Substitutions in a minibinder against a Bacteroidales ferric uptake regulation protein

A loop phenylalanine, with an isoleucine beside it, marks this site on the ferric uptake regulation protein from Bacteroidales. The site also includes a helical tyrosine and several polar and charged side chains.

Target sequence: MKNVKIEVKNILTQYLEQNNMRKTVERFAVLDAAYSFGSFFTIEELDDLLMRKSFPVSRATLYNSLKLFQTLQLVVCHRLYDGTKYEATFIHHSNCHQICTMCGKVTEVDSRKISEAVDNTRFKRFRLESFSLYVYGTCSSCQAKMTRERNRKSKDKSVSKRVNIKQNKK

Starting binder sequence: GMSAREKLEKFREEVAAAIKKNEGNPELKRLLRSQRDRIDYVLESGGDEDMEAFVVMRKAYLKYVESQ

The binder has 68 residues and meets the target with its second and third helices. All structures and effects on binding described here are computational predictions, not measurements. Substituted residues always belong to the binder, and the partners they touch belong to the target.

(1) E52S, V56L and Y64T alter helix 3 of the starting design. Glu52 grazes target Tyr15, Gln18 and Asn19, Val56 rests against Gln14 and Tyr15, and Tyr64 lies on Ile91 and hydrogen-bonds to His92. Predicted binding is reduced. The mutant has no reliable modelled placement. Removing the aromatic ring may be costly, but the three effects cannot be separated.

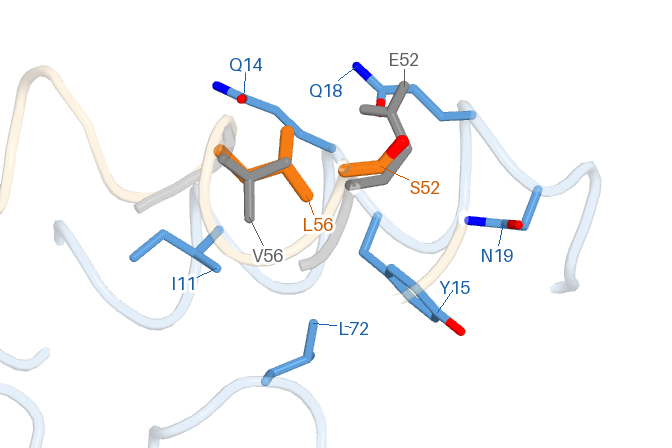
V56L and E52S near target Gln14, Tyr15, Gln18 and Asn19, with old side chains gray, new ones orange and target residues blue. Here and below, any dashes link polar atoms that lie close in one sampled model; the description keeps to bonds found in a majority of the models.

(2) R33M replaces an arginine salt-bridged to target Asp119, and F54Y adds a hydroxyl to a ring lying against Gln73. The predicted loss is large, and the binding geometry becomes uncertain. Either the missing charge pair or a poorly accommodated hydroxyl could contribute.

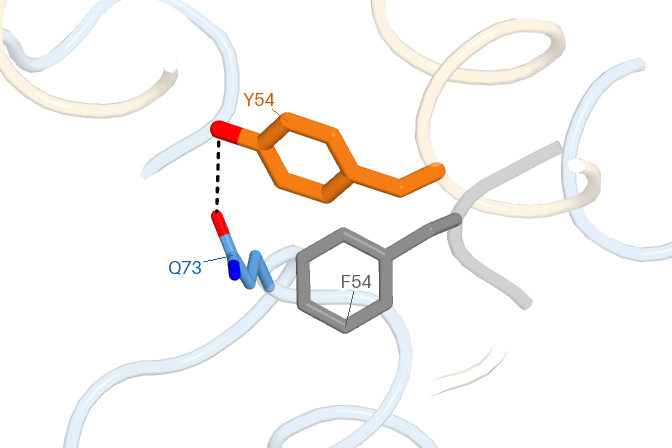
F54Y beside target Gln73.

(3) E44A removes the carboxylate paired with target Arg127, while A53G removes a methyl group nestled against Tyr15 and Thr71. Predicted binding is much weaker, with no dependable model of the complex. Beyond the loss of the salt bridge, glycine may leave a cavity and loosen helix 3.

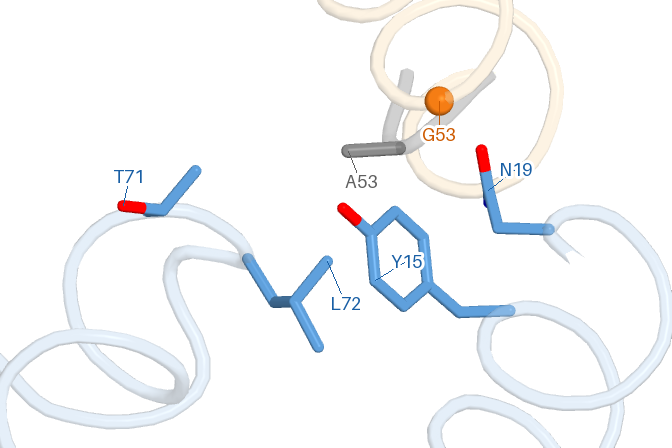
A53G with target Tyr15, Asn19, Thr71 and Leu72.

(4) Y41R, V56I and M57V come together. Tyr41 brushes target Arg127 and Glu129, Val56 meets Gln14 and Tyr15, and Met57 reaches Ile11 and Phe90. The result is a predicted loss, and the new contacts cannot be assigned. A short, branched valine plausibly fails to fill the space that methionine occupies.

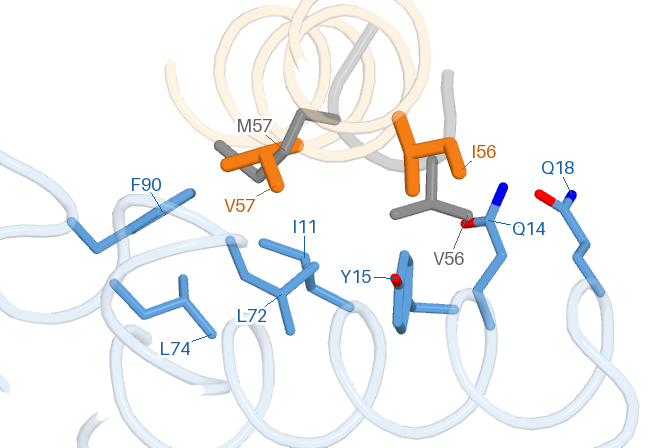
M57V and V56I near target Ile11, Gln14, Tyr15 and Phe90.

(5) F54S removes the ring beside target Gln73, and M57Y puts a ring where methionine contacts Ile11 and Phe90. Predicted binding is weaker, and the binder's position is unresolved. Rigid tyrosine may fit less well than flexible methionine, although the serine could also be responsible.

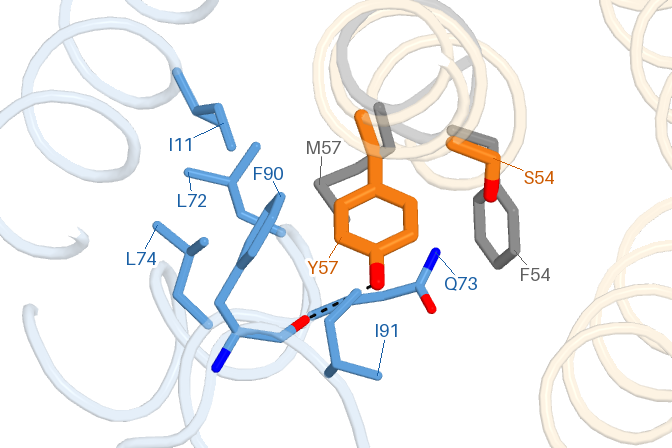
M57Y and F54S near target Ile11, Gln73, Phe90 and Ile91.

(6) R30N joins Y41R and M57V. Arg30 hydrogen-bonds to target Ser115 and the Arg112 backbone, Tyr41 skims Arg127 and Glu129, and Met57 sits against Ile11 and Phe90. Predicted binding is reduced, without a trustworthy placement. Shorter side chains at positions 30 and 57 may miss their partners. The starting design remains the running best.

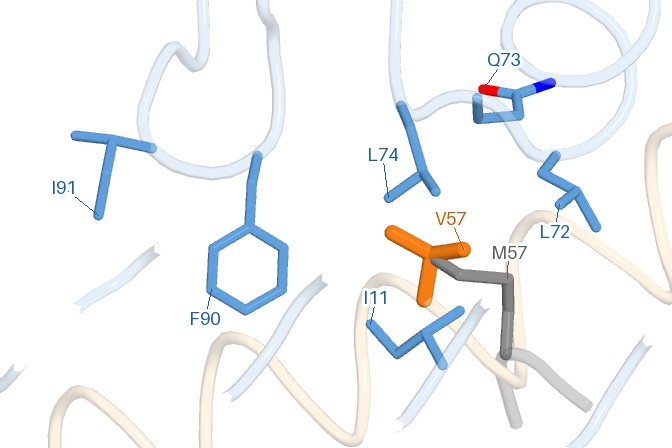
M57V among target Ile11, Leu74, Phe90 and Ile91.

(7) E49S and E52L replace two helix 3 glutamates. Both lightly touch target Tyr15 and Asn19, and Glu52 also grazes Gln18. Predicted binding is greatly improved, and this mutant becomes the running best. Ser49 hydrogen-bonds to Asn19 and Leu52 settles against Tyr15 and Gln18, although binder Arg33 loses its salt bridge to Asp119. A small polar group and a nonpolar surface probably suit this uncharged patch better than two carboxylates, but neither substitution is tested alone.

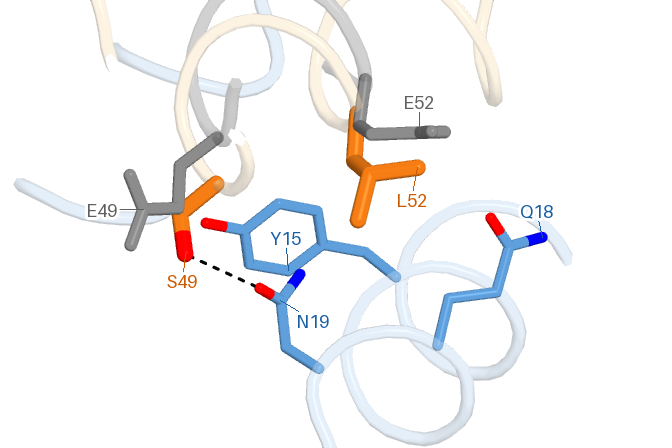
E52L and E49S facing target Tyr15, Gln18 and Asn19.

(8) A17E changes a helix 1 residue with no persistent target contact, and A60L enlarges an alanine lying against target Phe90. A large predicted loss follows. Glu17 makes no lasting contact and Leu60 still meets Phe90, but binder Met57 loses that ring. Binder Arg30 gains contacts with Phe131 and the Ser115 backbone. The leucine may hold helix 3 away from the target loop.

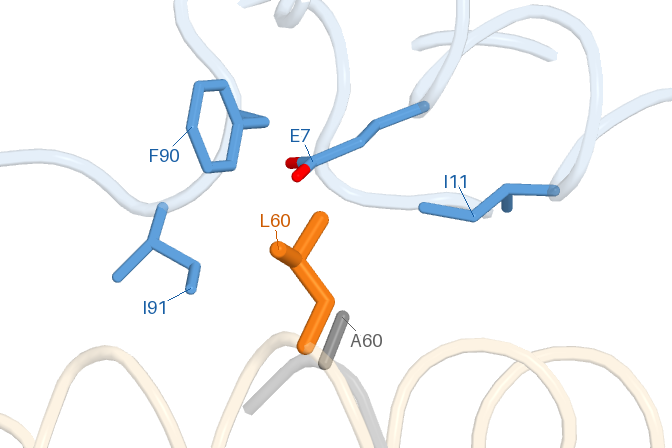
A60L with target Glu7, Ile11, Phe90 and Ile91.

(9) V56L lengthens the side chain against target Gln14 and Tyr15, and Y64F removes the hydroxyl from the ring against Ile91 and His92. Predicted binding is sharply reduced. Leu56 keeps the same partners, whereas Phe64 retains only Ile91. Crowding at position 56 or the lost His92 contact may matter, though these modest changes do not clearly explain so large an effect.

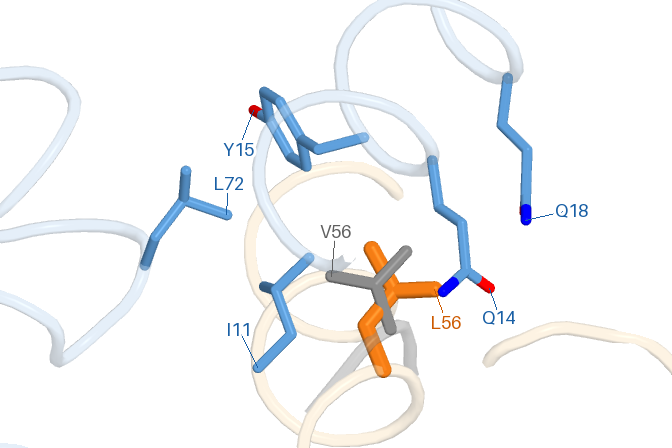
V56L beside target Ile11, Gln14, Tyr15 and Gln18.

(10) S34A removes a hydroxyl bonded to the backbone of target Glu129, and G47S alters a loop residue with no regular partner. Predicted binding is essentially unchanged, and neither substitution is kept. Ala34 only brushes Glu129, Ser47 stays free, and binder Met57 loses contact with Phe90. The Ser34 hydrogen bond appears dispensable, and separation of Met57 from Phe90 is unlikely by itself to explain mutant 8.

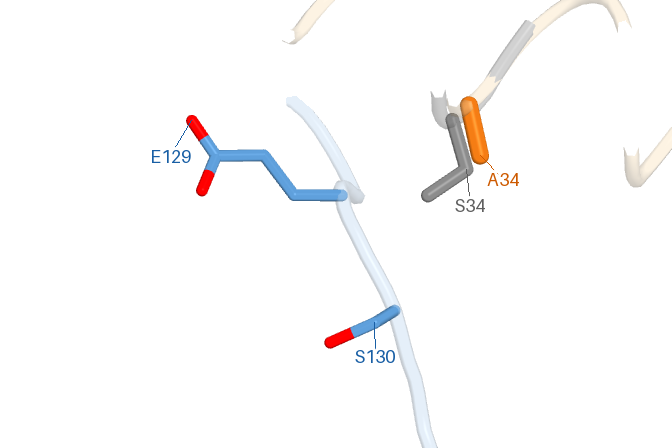
S34A near target Glu129 and Ser130.

(11) S34T, R38E and A53T are combined. Ser34 bonds to the target Glu129 backbone, Arg38 bonds to Gln73, and Ala53 fits against Tyr15 and Thr71. The predicted loss is large, and no reliable arrangement emerges. Threonine may be too bulky at position 53, although the charge reversal at 38 is another candidate.

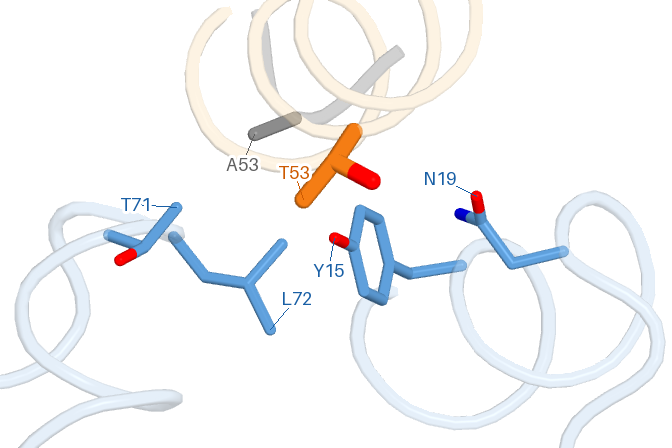
A53T, laid onto the earlier design's pose, with target Tyr15, Asn19, Thr71 and Leu72.

(12) A53M, V56A and Y61H reshape helix 3, where Ala53 touches target Tyr15 and Thr71, Val56 touches Gln14 and Tyr15, and Tyr61 touches Ile91. Predicted binding is far weaker, and the contacts are uncertain. Methionine may overfill a tight space while the other two substitutions remove nonpolar surface.

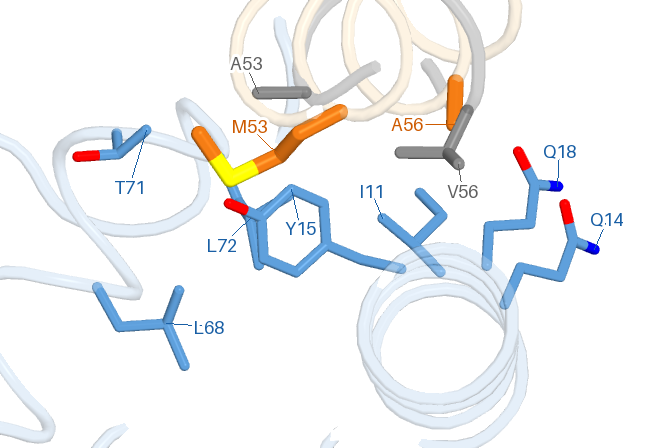
A53M and V56A, superimposed on the earlier design's pose, near target Gln14, Tyr15 and Thr71.

(13) R30T replaces an arginine that, in the running best, lies along target Ser115 and forms a salt bridge with Asp119. Y64T removes the ring against Ile91 and His92. Predicted binding is reduced. Thr30 meets Phe131 instead, and Thr64 keeps only Ile91. Elsewhere in the binder, Pro26 gains contact with Glu116, Glu27 adds contacts with Ser111, and Ala53 leaves Thr71. The shorter side chains seem to shift the interface without making up for the lost interactions.

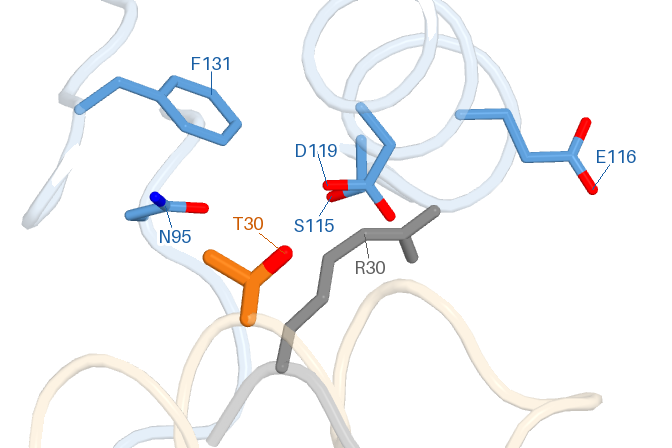
R30T with target Ser115, Asp119 and Phe131.

(14) E27Y replaces a glutamate that bonds to target Ser111 and rests on Arg112, and L52M replaces the leucine against Tyr15 and Gln18. This mutant shows a predicted loss. Tyr27 hydrogen-bonds to His93, and Met52 keeps only Gln18. Among other binder residues, Arg30 reaches Phe131, Arg33 regains Asp119, and Met57 leaves Phe90. Poorer coverage of Tyr15 or the changed bonding at position 27 may outweigh the additions.

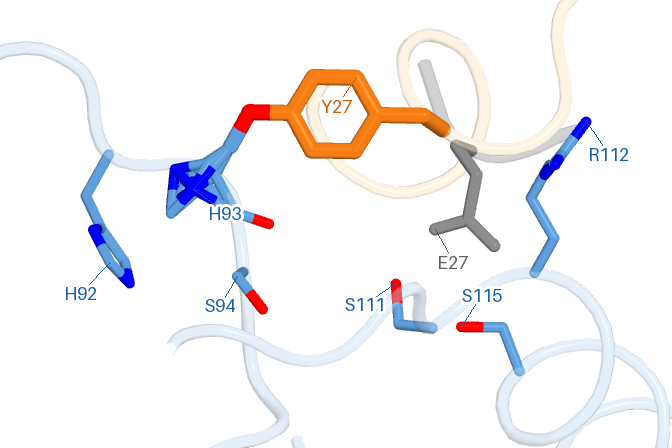
E27Y near target His93, Ser111, Arg112 and Ser115.

(15) A4V and K21E change helix 1 residues that make no sustained contact with the target. Predicted binding is stronger, and both pass into the running best. Neither new side chain engages the target, although binder Leu52 now also touches Asn19. The contacts offer no direct explanation, so the effect may be indirect.

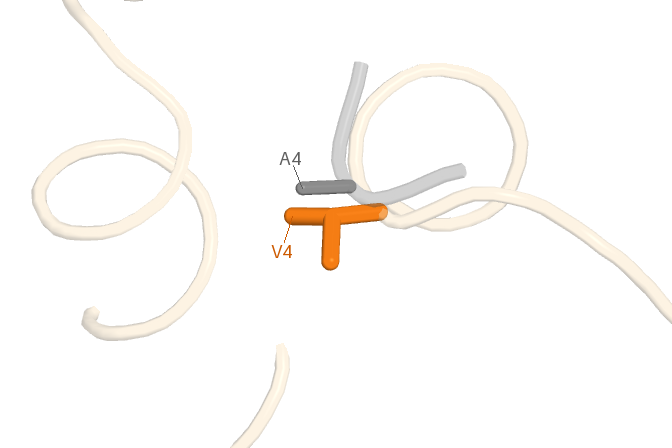
A4V, with no target residue close enough to be drawn.

(16) Y41R, G47S and F54I are made together. In the running best, Tyr41 and Gly47 have no stable partners, and Phe54 only grazes target Gln73. There is a predicted gain, and all three are carried forward. Arg41 forms a salt bridge with Glu129, Ser47 remains free, and Ile54 still just reaches Gln73. Binder Glu27 and Arg30 gain hydrogen bonds to Ser115, while binder Arg36 approaches the like-charged Arg127 and Ser49 loses a backbone bond to Tyr15. The new charge pair is a plausible, though not isolated, cause. This suggests that the losses in mutants 4 and 6 stem from the substitutions accompanying Y41R, perhaps their shared M57V.

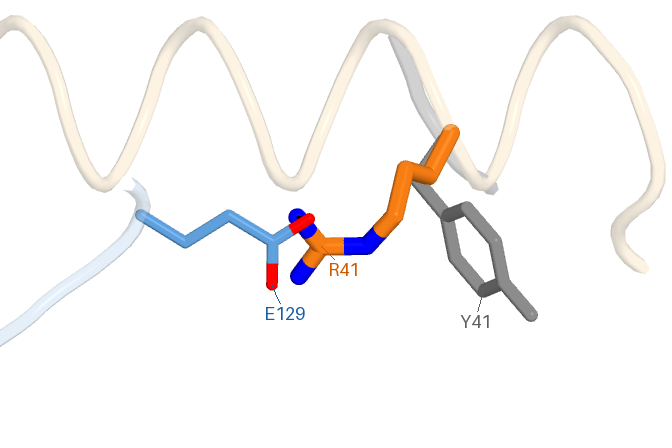
Y41R beside target Glu129.

(17) E21K restores lysine at a position without a target partner, and R36L removes the positive charge near target Arg127. Predicted binding is about the same, and the running best is retained. Neither new residue holds a target contact. Unless the two effects cancel, both the apparent repulsion and the charge at position 21 matter little.

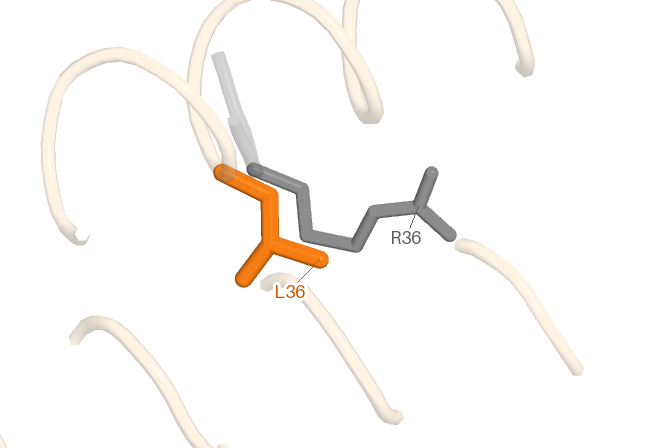
R36L, with no target residue near enough to be shown.

The best design overall is mutant 16, which carries A4V, K21E, Y41R, G47S, E49S, E52L and F54I. Its predicted binding is much stronger than that of the starting design, and its interface is modelled with confidence.

Final binder sequence: GMSVREKLEKFREEVAAAIKENEGNPELKRLLRSQRDRIDRVLESGSDSDMLAIVVMRKAYLKYVESQ

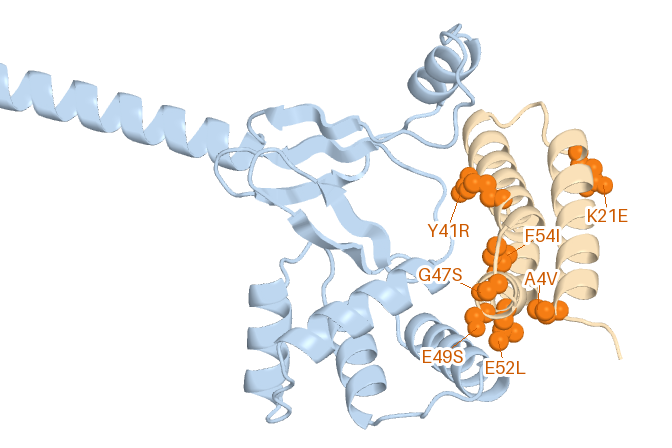
The final complex, with the target pale blue, the binder pale orange and side chains that differ from the start as orange spheres.

The predictions favor a closely fitted, largely nonpolar helix 3 against target Ile11, Tyr15, Phe90 and Ile91. On the binder, this means small alanines at 53 and 60, compact valine at 56, flexible methionine at 57 and tyrosines at 61 and 64. Near target Tyr15, Gln18 and Asn19, a hydrogen-bonding serine at 49 and a leucine at 52 are preferred to two glutamates.

On helix 2, the predictions favor polar partners: binder Glu27 for target Ser111 and Ser115, Gln35 and Arg38 for Gln73, Arg30 for Asp119, Asp37 for Arg127, and Arg41 for Glu129. They disfavor resizing binder positions 53, 56 and 57, enlarging 60, or replacing Arg30 or Tyr64. Because every mutant combines substitutions, these preferences for individual positions remain inferences.